# Supplementary Note: Stepwise changes to a nanobody against a Nostocales translational repressor toxin

The target is the cytotoxic translational repressor of a toxin-antitoxin stability system from Nostocales, and the chain shown may be one domain of it. The binder is a nanobody (VHH) of 116 residues. Both chains are numbered sequentially, so binder positions do not follow an antibody numbering scheme.

Target sequence: MSERYTLRIAKTAEKDLLDLRPKQYKQVVSKILSLQGHPRPQDYAALKGYQGGYRIDQGEYRILYTIDDDNKLVDVFRVGKRNDDEVYKNL

Starting binder sequence: QVQLQESGGGLVQAGGSLRLSCVASGRISSFSAMVWFRQAPGKERKFVAAILLSTTKYAESVKGRFTISRDNAKNTVHLQMNSLKPEDTAVYYCHSLDISTGKEYWGKGTQVTVSS

In silico complex, binder last:
């Protein structure tokens, strides 16, 4: 039985989301919202060199986030194309 | 079902101000962006401003003059338009994308006319 996590979207990720076209926006936000019920979906992976950071994908986009199990908090902090180094910029 | 209704348009002299409102009659997810577009006669619909949670985005042509804001208690989005120019003359439309259904909702539009 999965527990519900609180979702926070950092200002950086909010700006990333507003740059998406409507169809990509819908798909990416729907994937982000799923983290509330399942913060570690089958496609998640830890970010190398970023403690507590994870990634999941939706189509050509990659979603970077952290998990705080003690506070039941998921914090999405970047969204960008998964084949573009820009998504890792300023980590 | 979501219905969007704009109000606050009208005729105003250049340099004046108007405040547009968009009221949503159904539930819109807090993670759905609310967007203003405008369409001048014979032109394509163009982006004006958007708000998602606390983050705003503006078309370059309106930065510093227009302010988008959101009143979650009243399920309303506002567009404060200051220093209006004749170029701002258009029908202004409110728009949202319902994340849960993928449906796009558009208001009927409100006319803004700026006379010189």
């Amino acid at each position: 039985m999965s527990e519900r996590y609180t979702l926070r979207i950092a200002k950086t990720a909010e700006k990333d989301l507003l740059d998406l076209r409507p169809k990509q926006y819908k798909q990416v936000v729907s994937k982000i919202l799923s983290l509330q019920g399942h913060p570690r979906p089958q496609d998640y992976a830890a970010l190398k060199g970023y403690q507590g950071g994870y990634r999941i994908d939706q189509g050509e986009y990659r979603i970077l986030y952290t998990i705080d199990d003690d506070n039941k908090l998921v914090d999405v902090f970047r969204v960008g194309k998964r084949n573009d180094d820009e998504v890792y910029k300023n980590l | 079902q979501v219905q969007l209704q704009e109000s606050g348009g009208g005729l105003v002299q250049a340099g004046g101000s108007l405040r547009l409102s968009c009221v949503a009659s159904g539930r819109i997810s807090s993670f759905s962006a609310m967007v203003w577009f405008r369409q001048a006669p014979g032109k394509e619909r163009k982006f004006v401003a958007a708000i998602l949670l606390s983050t705003t985005k503006y078309a370059e042509s309106v930065k510093g003059r227009f302010t988008i804001s959101r009143d979650n208690a009243k399920n309303t989005v506002h567009l404060q338009m200051n220093s209006l120019k004749p170029e701002d003359t258009a029908v202004y439309y409110c728009h949202s994308l319902d994340i849960s259904t993928g449906k796009e909702y558009w208001g009927k539009g409100t006319q803004v006319t700026v006379s010189s």

Every structure and outcome here was computed by a structure prediction model that scores the interface; none has been tested by experiment.

## The site

The modelled site lay mostly on two target helices, one running through K11, E14, K15, L17, L18 and D19, the other through P22, Y25, K26, V29, S30 and L33. Strand residues L7 and I9 bordered it. The surface was thus a greasy patch ringed by charge. In the starting design, binder F31 (CDR1) covered L7, I9 and L33, while the CDR2 residues L52 to K57 lay along the first helix. L97 and I99 (CDR3) rested on the second. Each step below made one or two changes to the working design, the best-scoring version so far.

## Step 1: T55->S

Binder T55, in CDR2, sat against target E14, K15 and L18 and hydrogen-bonded to E14. With serine there, the design scored above the starting one and became the working design. S55 kept both the backbone and side-chain hydrogen bonds to E14 but lost contact with K15 and L18. Neighbouring S54 switched its hydrogen bonding from K11 to E14. Serine's smaller size may have allowed this closer focus on the acidic residue.

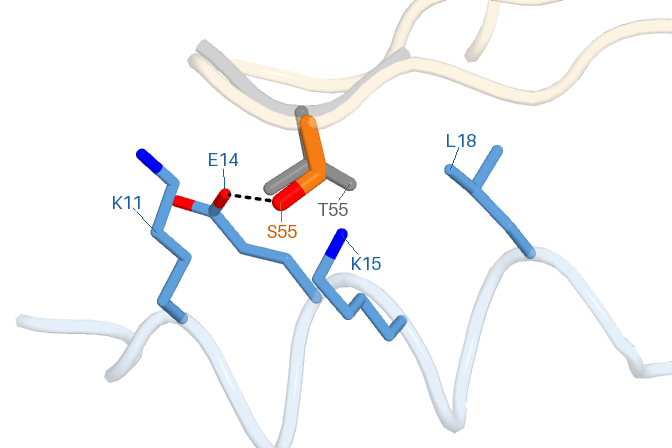
T55->S in close-up, with the old side chain in gray, the new one in orange and target residues K11, E14, K15 and L18 in blue. Only one of the repeated predictions is pictured each time, with dashes for its possible hydrogen bonds; the text goes by what most predictions agree on, which may be fewer bonds.

## Step 2: K57->E

This change reversed a charge at the end of CDR2. The variant scored far below the working design, which was kept. K57 had formed a salt bridge with target D19 and lain against L18; with E57 the model gave no reliable placement. Glutamate would be expected to repel D19, since both are negative.

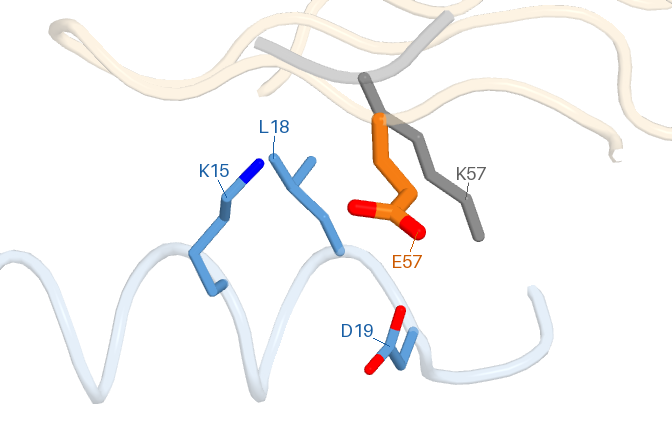
K57->E in close-up, near target residues K15, L18 and D19.

## Step 3: I99->P and E104->D

Two CDR3 residues changed together. The pair was superior by the score and was carried forward. I99 had touched target Y25, K26 and V29; P99 kept K26 and V29 but not Y25. E104 had made no lasting contact, whereas D104 formed a salt bridge with K26. That new pairing of opposite charges may have helped, but this step alone cannot divide the gain between the two changes.

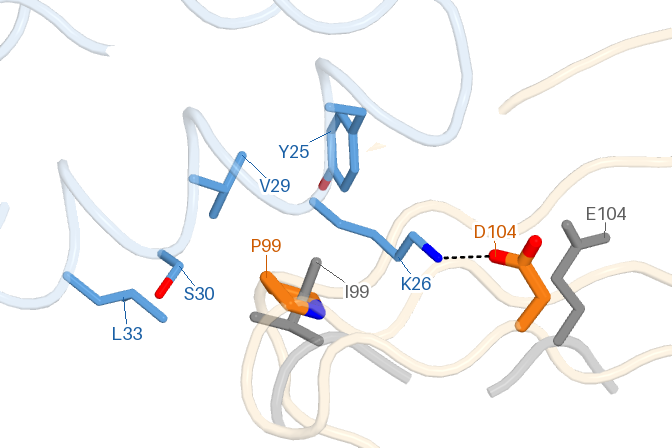
I99->P and E104->D in close-up, with target residues Y25, K26, V29, S30 and L33.

## Step 4: A33->Y

A33, in CDR1, was replaced by a much larger aromatic residue. By the score the variant was inferior, and alanine stayed. A33 had touched target Y25 and hydrogen-bonded to it through its backbone. Y33 still touched Y25, as P99 now did too, but the backbone hydrogen bond was gone. The bulk of tyrosine may have disturbed the close approach of this stretch.

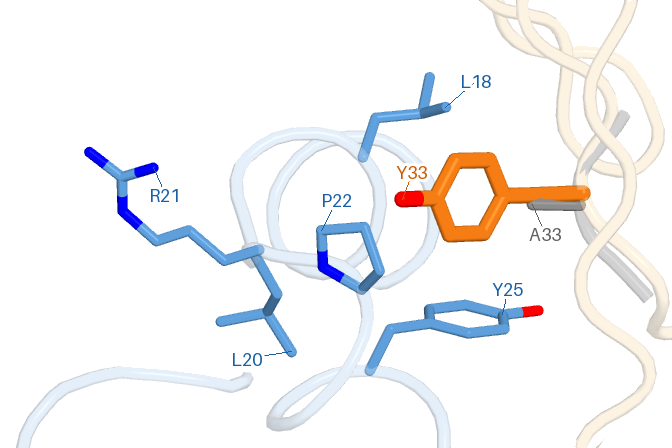
A33->Y in close-up, with target residues L18, L20, R21, P22 and Y25.

## Step 5: F31->Y

This change added one hydroxyl group to the CDR1 aromatic ring. The result scored above the working design and replaced it. Y31 held the same contacts as F31: packing against target L7, I9 and L33, and a backbone hydrogen bond to Y25. The listed contacts therefore do not explain the gain.

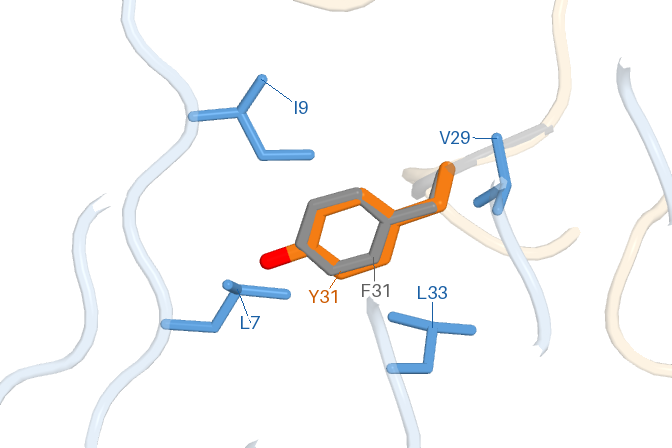
F31->Y in close-up, with target residues L7, I9, V29 and L33.

## Step 6: L52->Y and L97->E

One change fell in CDR2 and the other in CDR3. Together they scored far below the working design, and neither was kept. L52 had packed against target E14, L17, L18 and Y25, and L97 against P22 and Y25. The model placed neither new side chain with confidence. A charged glutamate suits a greasy contact poorly, but the step does not show which change did the harm.

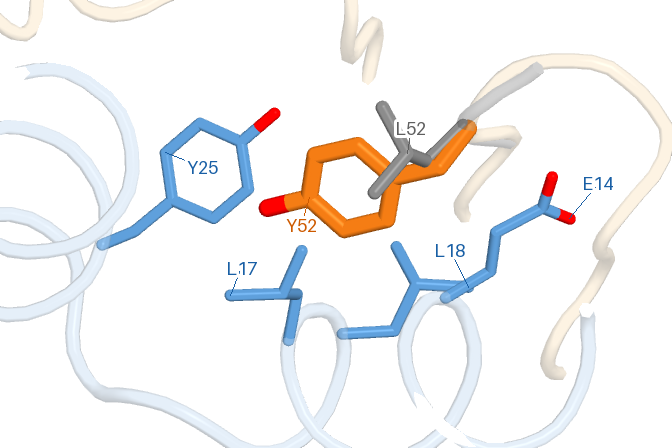
L52->Y in close-up, laid onto the earlier design's pose, with target residues E14, L17, L18 and Y25.

## Step 7: S55->H

Histidine took the CDR2 position where serine had replaced threonine. The score dropped far below that of the working design, so S55 remained. H55 touched more of the target, reaching K15 and L18 as well as E14, yet only its backbone still hydrogen-bonded to E14. K57 also lost its contact with L18. The larger ring probably cost more in fit than its extra contacts returned.

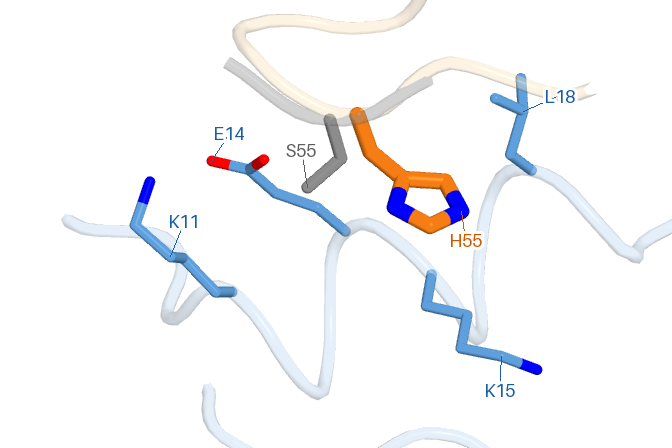
S55->H in close-up, with target residues K11, E14, K15 and L18.

## Step 8: Y31->V and L97->F

Here an aromatic residue became aliphatic in CDR1 and the reverse happened in CDR3. The score was level with the working design's, and the pair was not adopted. V31 kept target L7 and I9, exchanged L33 for V29, and lost the backbone hydrogen bond to Y25. F97 moved from P22 and Y25 to K26 and V29. Elsewhere, K57 gained a hydrogen bond to the backbone of L18, while G102 lost its backbone hydrogen bond to K26. Gains and losses may have offset each other, and the separate effects remain unknown.

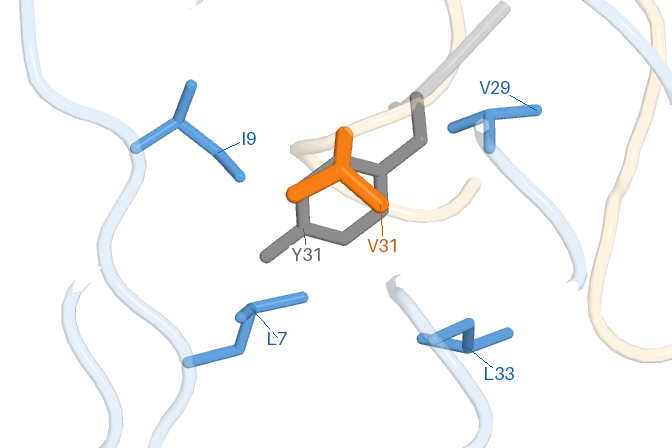
Y31->V in close-up, with target residues L7, I9, V29 and L33.

## Step 9: S54->W

A small polar CDR2 residue gave way to the largest aromatic one. The variant scored far below the working design and was dropped. S54 had hydrogen-bonded to target E14 through both backbone and side chain; W54 kept only the backbone bond. Tryptophan's bulk and weaker polarity appear ill-suited to this spot beside an acidic residue.

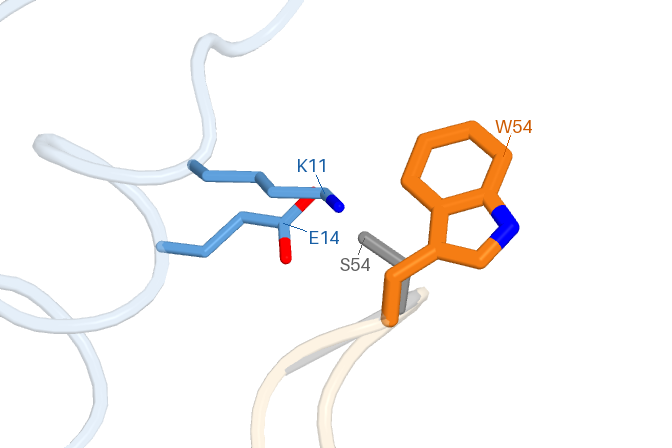
S54->W in close-up, with target residues K11 and E14.

## Step 10: A33->Y

The change from step 4 was tried again, now with Y31 rather than F31 nearby. This time it scored far below the working design, and A33 was retained. The Y33 side chain hydrogen-bonded to the backbone of target L18 and packed on L18 and Y25. In exchange, the backbone hydrogen bond to Y25 disappeared and K57 lost its contact with L18. As before, the likeliest problem is size.

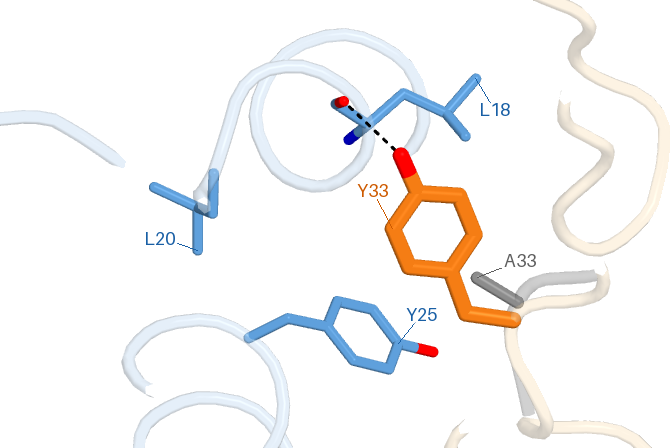
A33->Y in close-up beside Y31, with target residues L18, L20 and Y25.

## Step 11: P99->L

This CDR3 change exchanged proline for a flexible aliphatic residue. Its score was far below the working design's, and P99 stayed. L99 touched target Y25 and V29 but gave up K26, while L97 exchanged P22 for K26. Greasy contact alone was evidently not enough; proline's rigidity may help hold the loop.

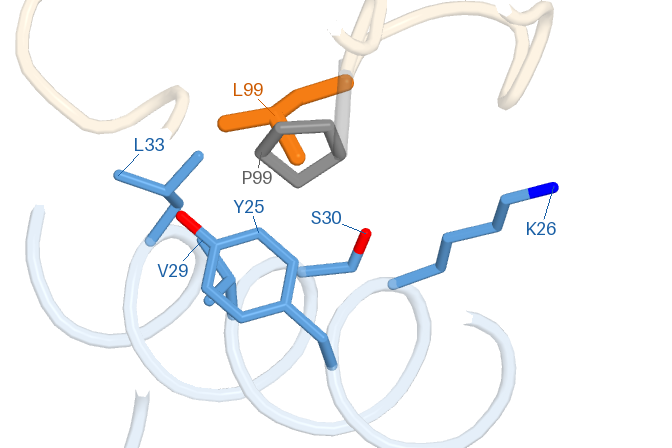
P99->L in close-up, with target residues Y25, K26, V29, S30 and L33.

## Step 12: L53->H

A greasy CDR2 residue became a polar ring. The two designs scored about equally, so L53 was kept. L53 had touched target I9 and E14; H53 lost I9 but hydrogen-bonded to E14. S54 lost both of its hydrogen bonds to E14, and S55 lost its backbone one. The new polar contact may have made up for those losses.

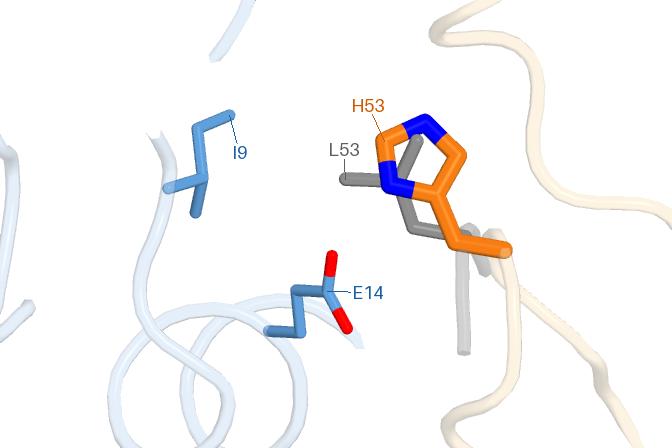
L53->H in close-up, with target residues I9 and E14.

## Step 13: S55->F

Phenylalanine was placed at the CDR2 serine. It was far inferior by the score, and the working design stood. F55 spread over target E14, K15 and L18 but could not replace the side-chain hydrogen bond to E14. S54 lost its backbone hydrogen bond to E14, and K57 its contact with L18. A large, nonpolar ring seems a poor match for E14.

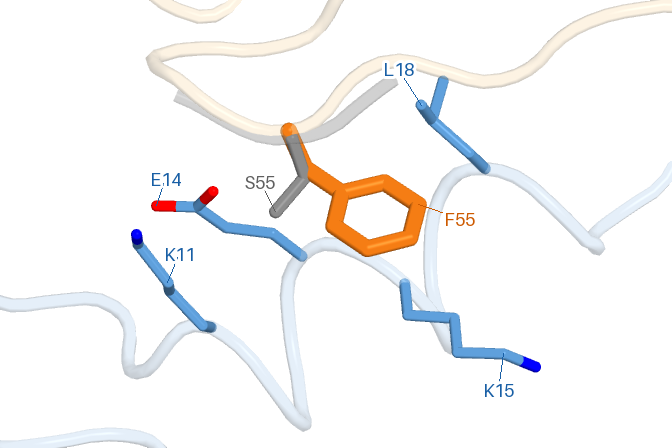
S55->F in close-up, with target residues K11, E14, K15 and L18.

## Step 14: I51->V

This trimmed a CDR2 side chain by one carbon. The score did not move appreciably, and I51 was kept. Either residue only grazed target L18, so a small change in size had little to act on.

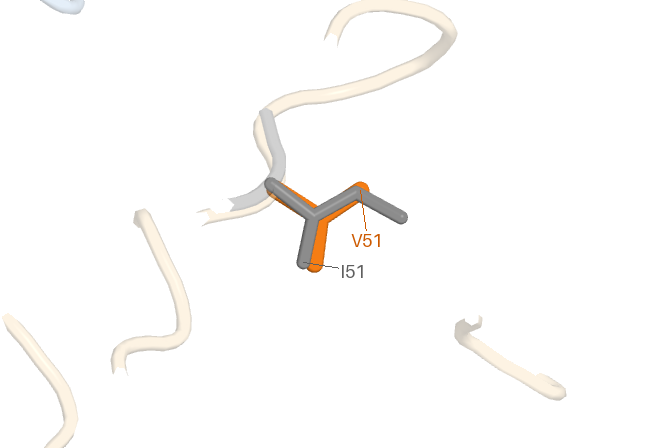
I51->V in close-up, where no target residue is near enough to be drawn.

## Step 15: A50->K and D98->Q

One change lengthened a CDR2 side chain, and the other removed a charge from CDR3. The pair matched the working design in score and was not adopted. K50 hydrogen-bonded to the backbone of target L18 and packed on it, where A50 had made only slight contact. Q98, like D98, hardly met K26. P99 moved from K26 to L33, and G102 lost its backbone hydrogen bond to K26, which may have cancelled the gain.

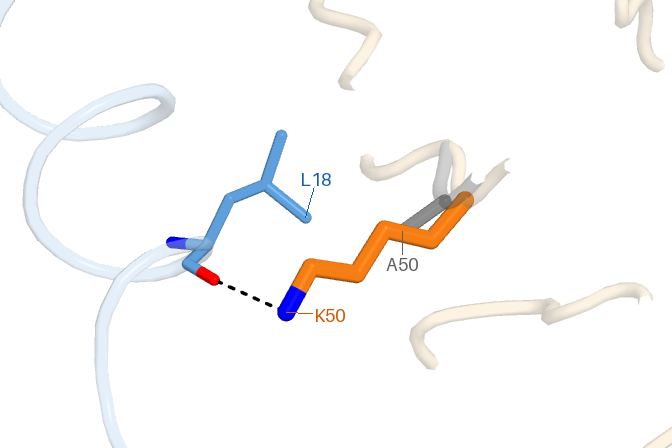
A50->K in close-up, with target residue L18.

## Step 16: L97->Q

Here a polar side chain replaced leucine in CDR3. The variant scored far below the working design, and L97 remained. Q97 still touched target P22 but no longer Y25. A polar amide is probably a weaker partner for this greasy surface.

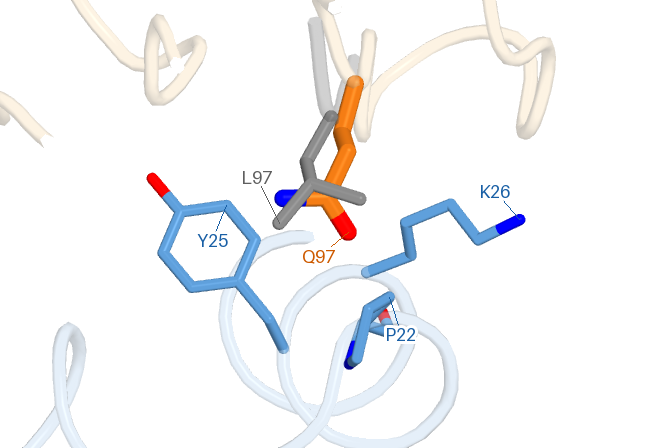
L97->Q in close-up, with target residues P22, Y25 and K26.

## Step 17: D104->E

This restored the starting residue at position 104 while P99 stayed. The score fell far below the working design's, and D104 was kept. E104 lost the salt bridge with target K26, A33 lost its backbone hydrogen bond to Y25, and L97 lost contact with Y25. Since the charge was unchanged, the longer side chain is the likely cause.

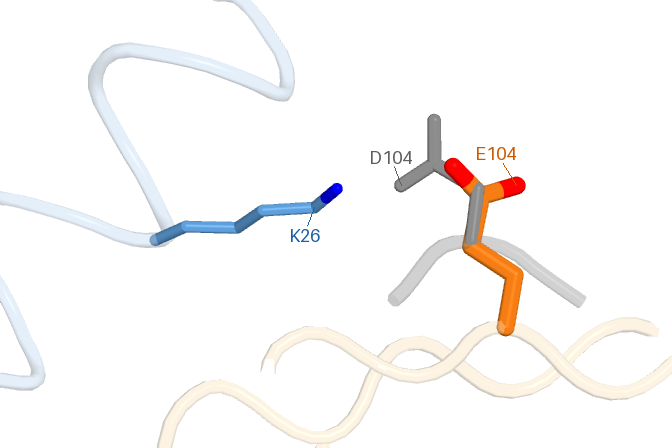
D104->E in close-up, with target residue K26.

## Step 18: S32->F

A small CDR1 residue became a large aromatic one. It scored far below the working design and was rejected. Both S32 and F32 only brushed target Y25, and the one other shift was L97 gaining K26. The contacts do not account for so large a drop.

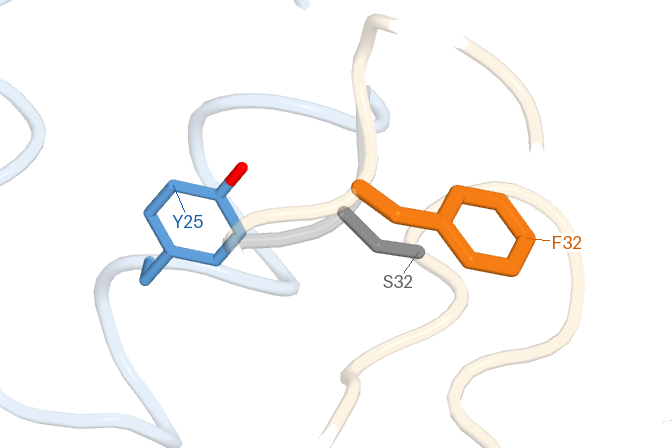
S32->F in close-up, with target residue Y25.

## The resulting design

The best design was the one reached at step 5, carrying F31->Y, T55->S, I99->P and E104->D. It scored far above the starting design, with a confidently predicted interface.

Final binder sequence: QVQLQESGGGLVQAGGSLRLSCVASGRISSYSAMVWFRQAPGKERKFVAAILLSSTKYAESVKGRFTISRDNAKNTVHLQMNSLKPEDTAVYYCHSLDPSTGKDYWGKGTQVTVSS

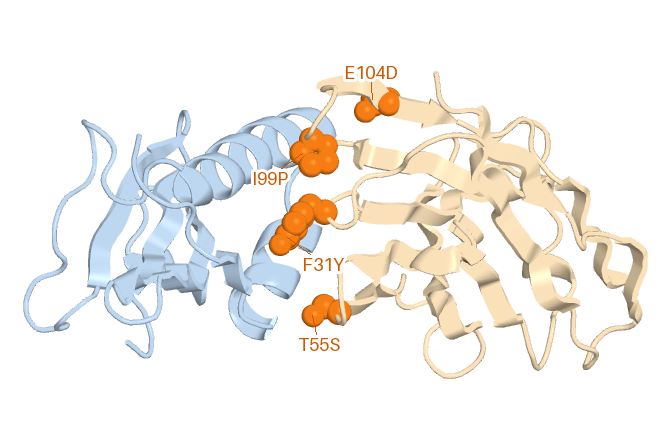
The whole complex, with the target in pale blue, the binder in pale orange and the side chains that differ from the start as orange spheres.

## What this target wants from a binder

The predictions favor small, hydroxyl-bearing residues at 54 and 55, facing target E14; bulky replacements there scored far lower even when they touched more of the target. Position 57 calls for a positive charge to meet D19, and a negative one should be avoided. At 104, aspartate is favored for its salt bridge with K26, and glutamate is not an equal substitute.

Position 97 wants a greasy side chain against P22 and Y25: glutamine scored far lower, while phenylalanine was tested only alongside another change. Proline is favored at 99 over leucine, though its advantage over isoleucine was seen only together with D104. Tyrosine is preferred to phenylalanine at 31, for reasons the contacts leave open; valine there was never tested alone. Positions 32 and 33 favor small residues, and aromatic ones should be avoided.

L52 makes broad greasy contact, but its own importance was not isolated. Positions 50, 51, 53 and 98 appear more tolerant, with the caveat that 50 and 98 were changed together. Overall, the predictions reward matched charge and close fit at the rim, and greasy contact at the center, over sheer side-chain size.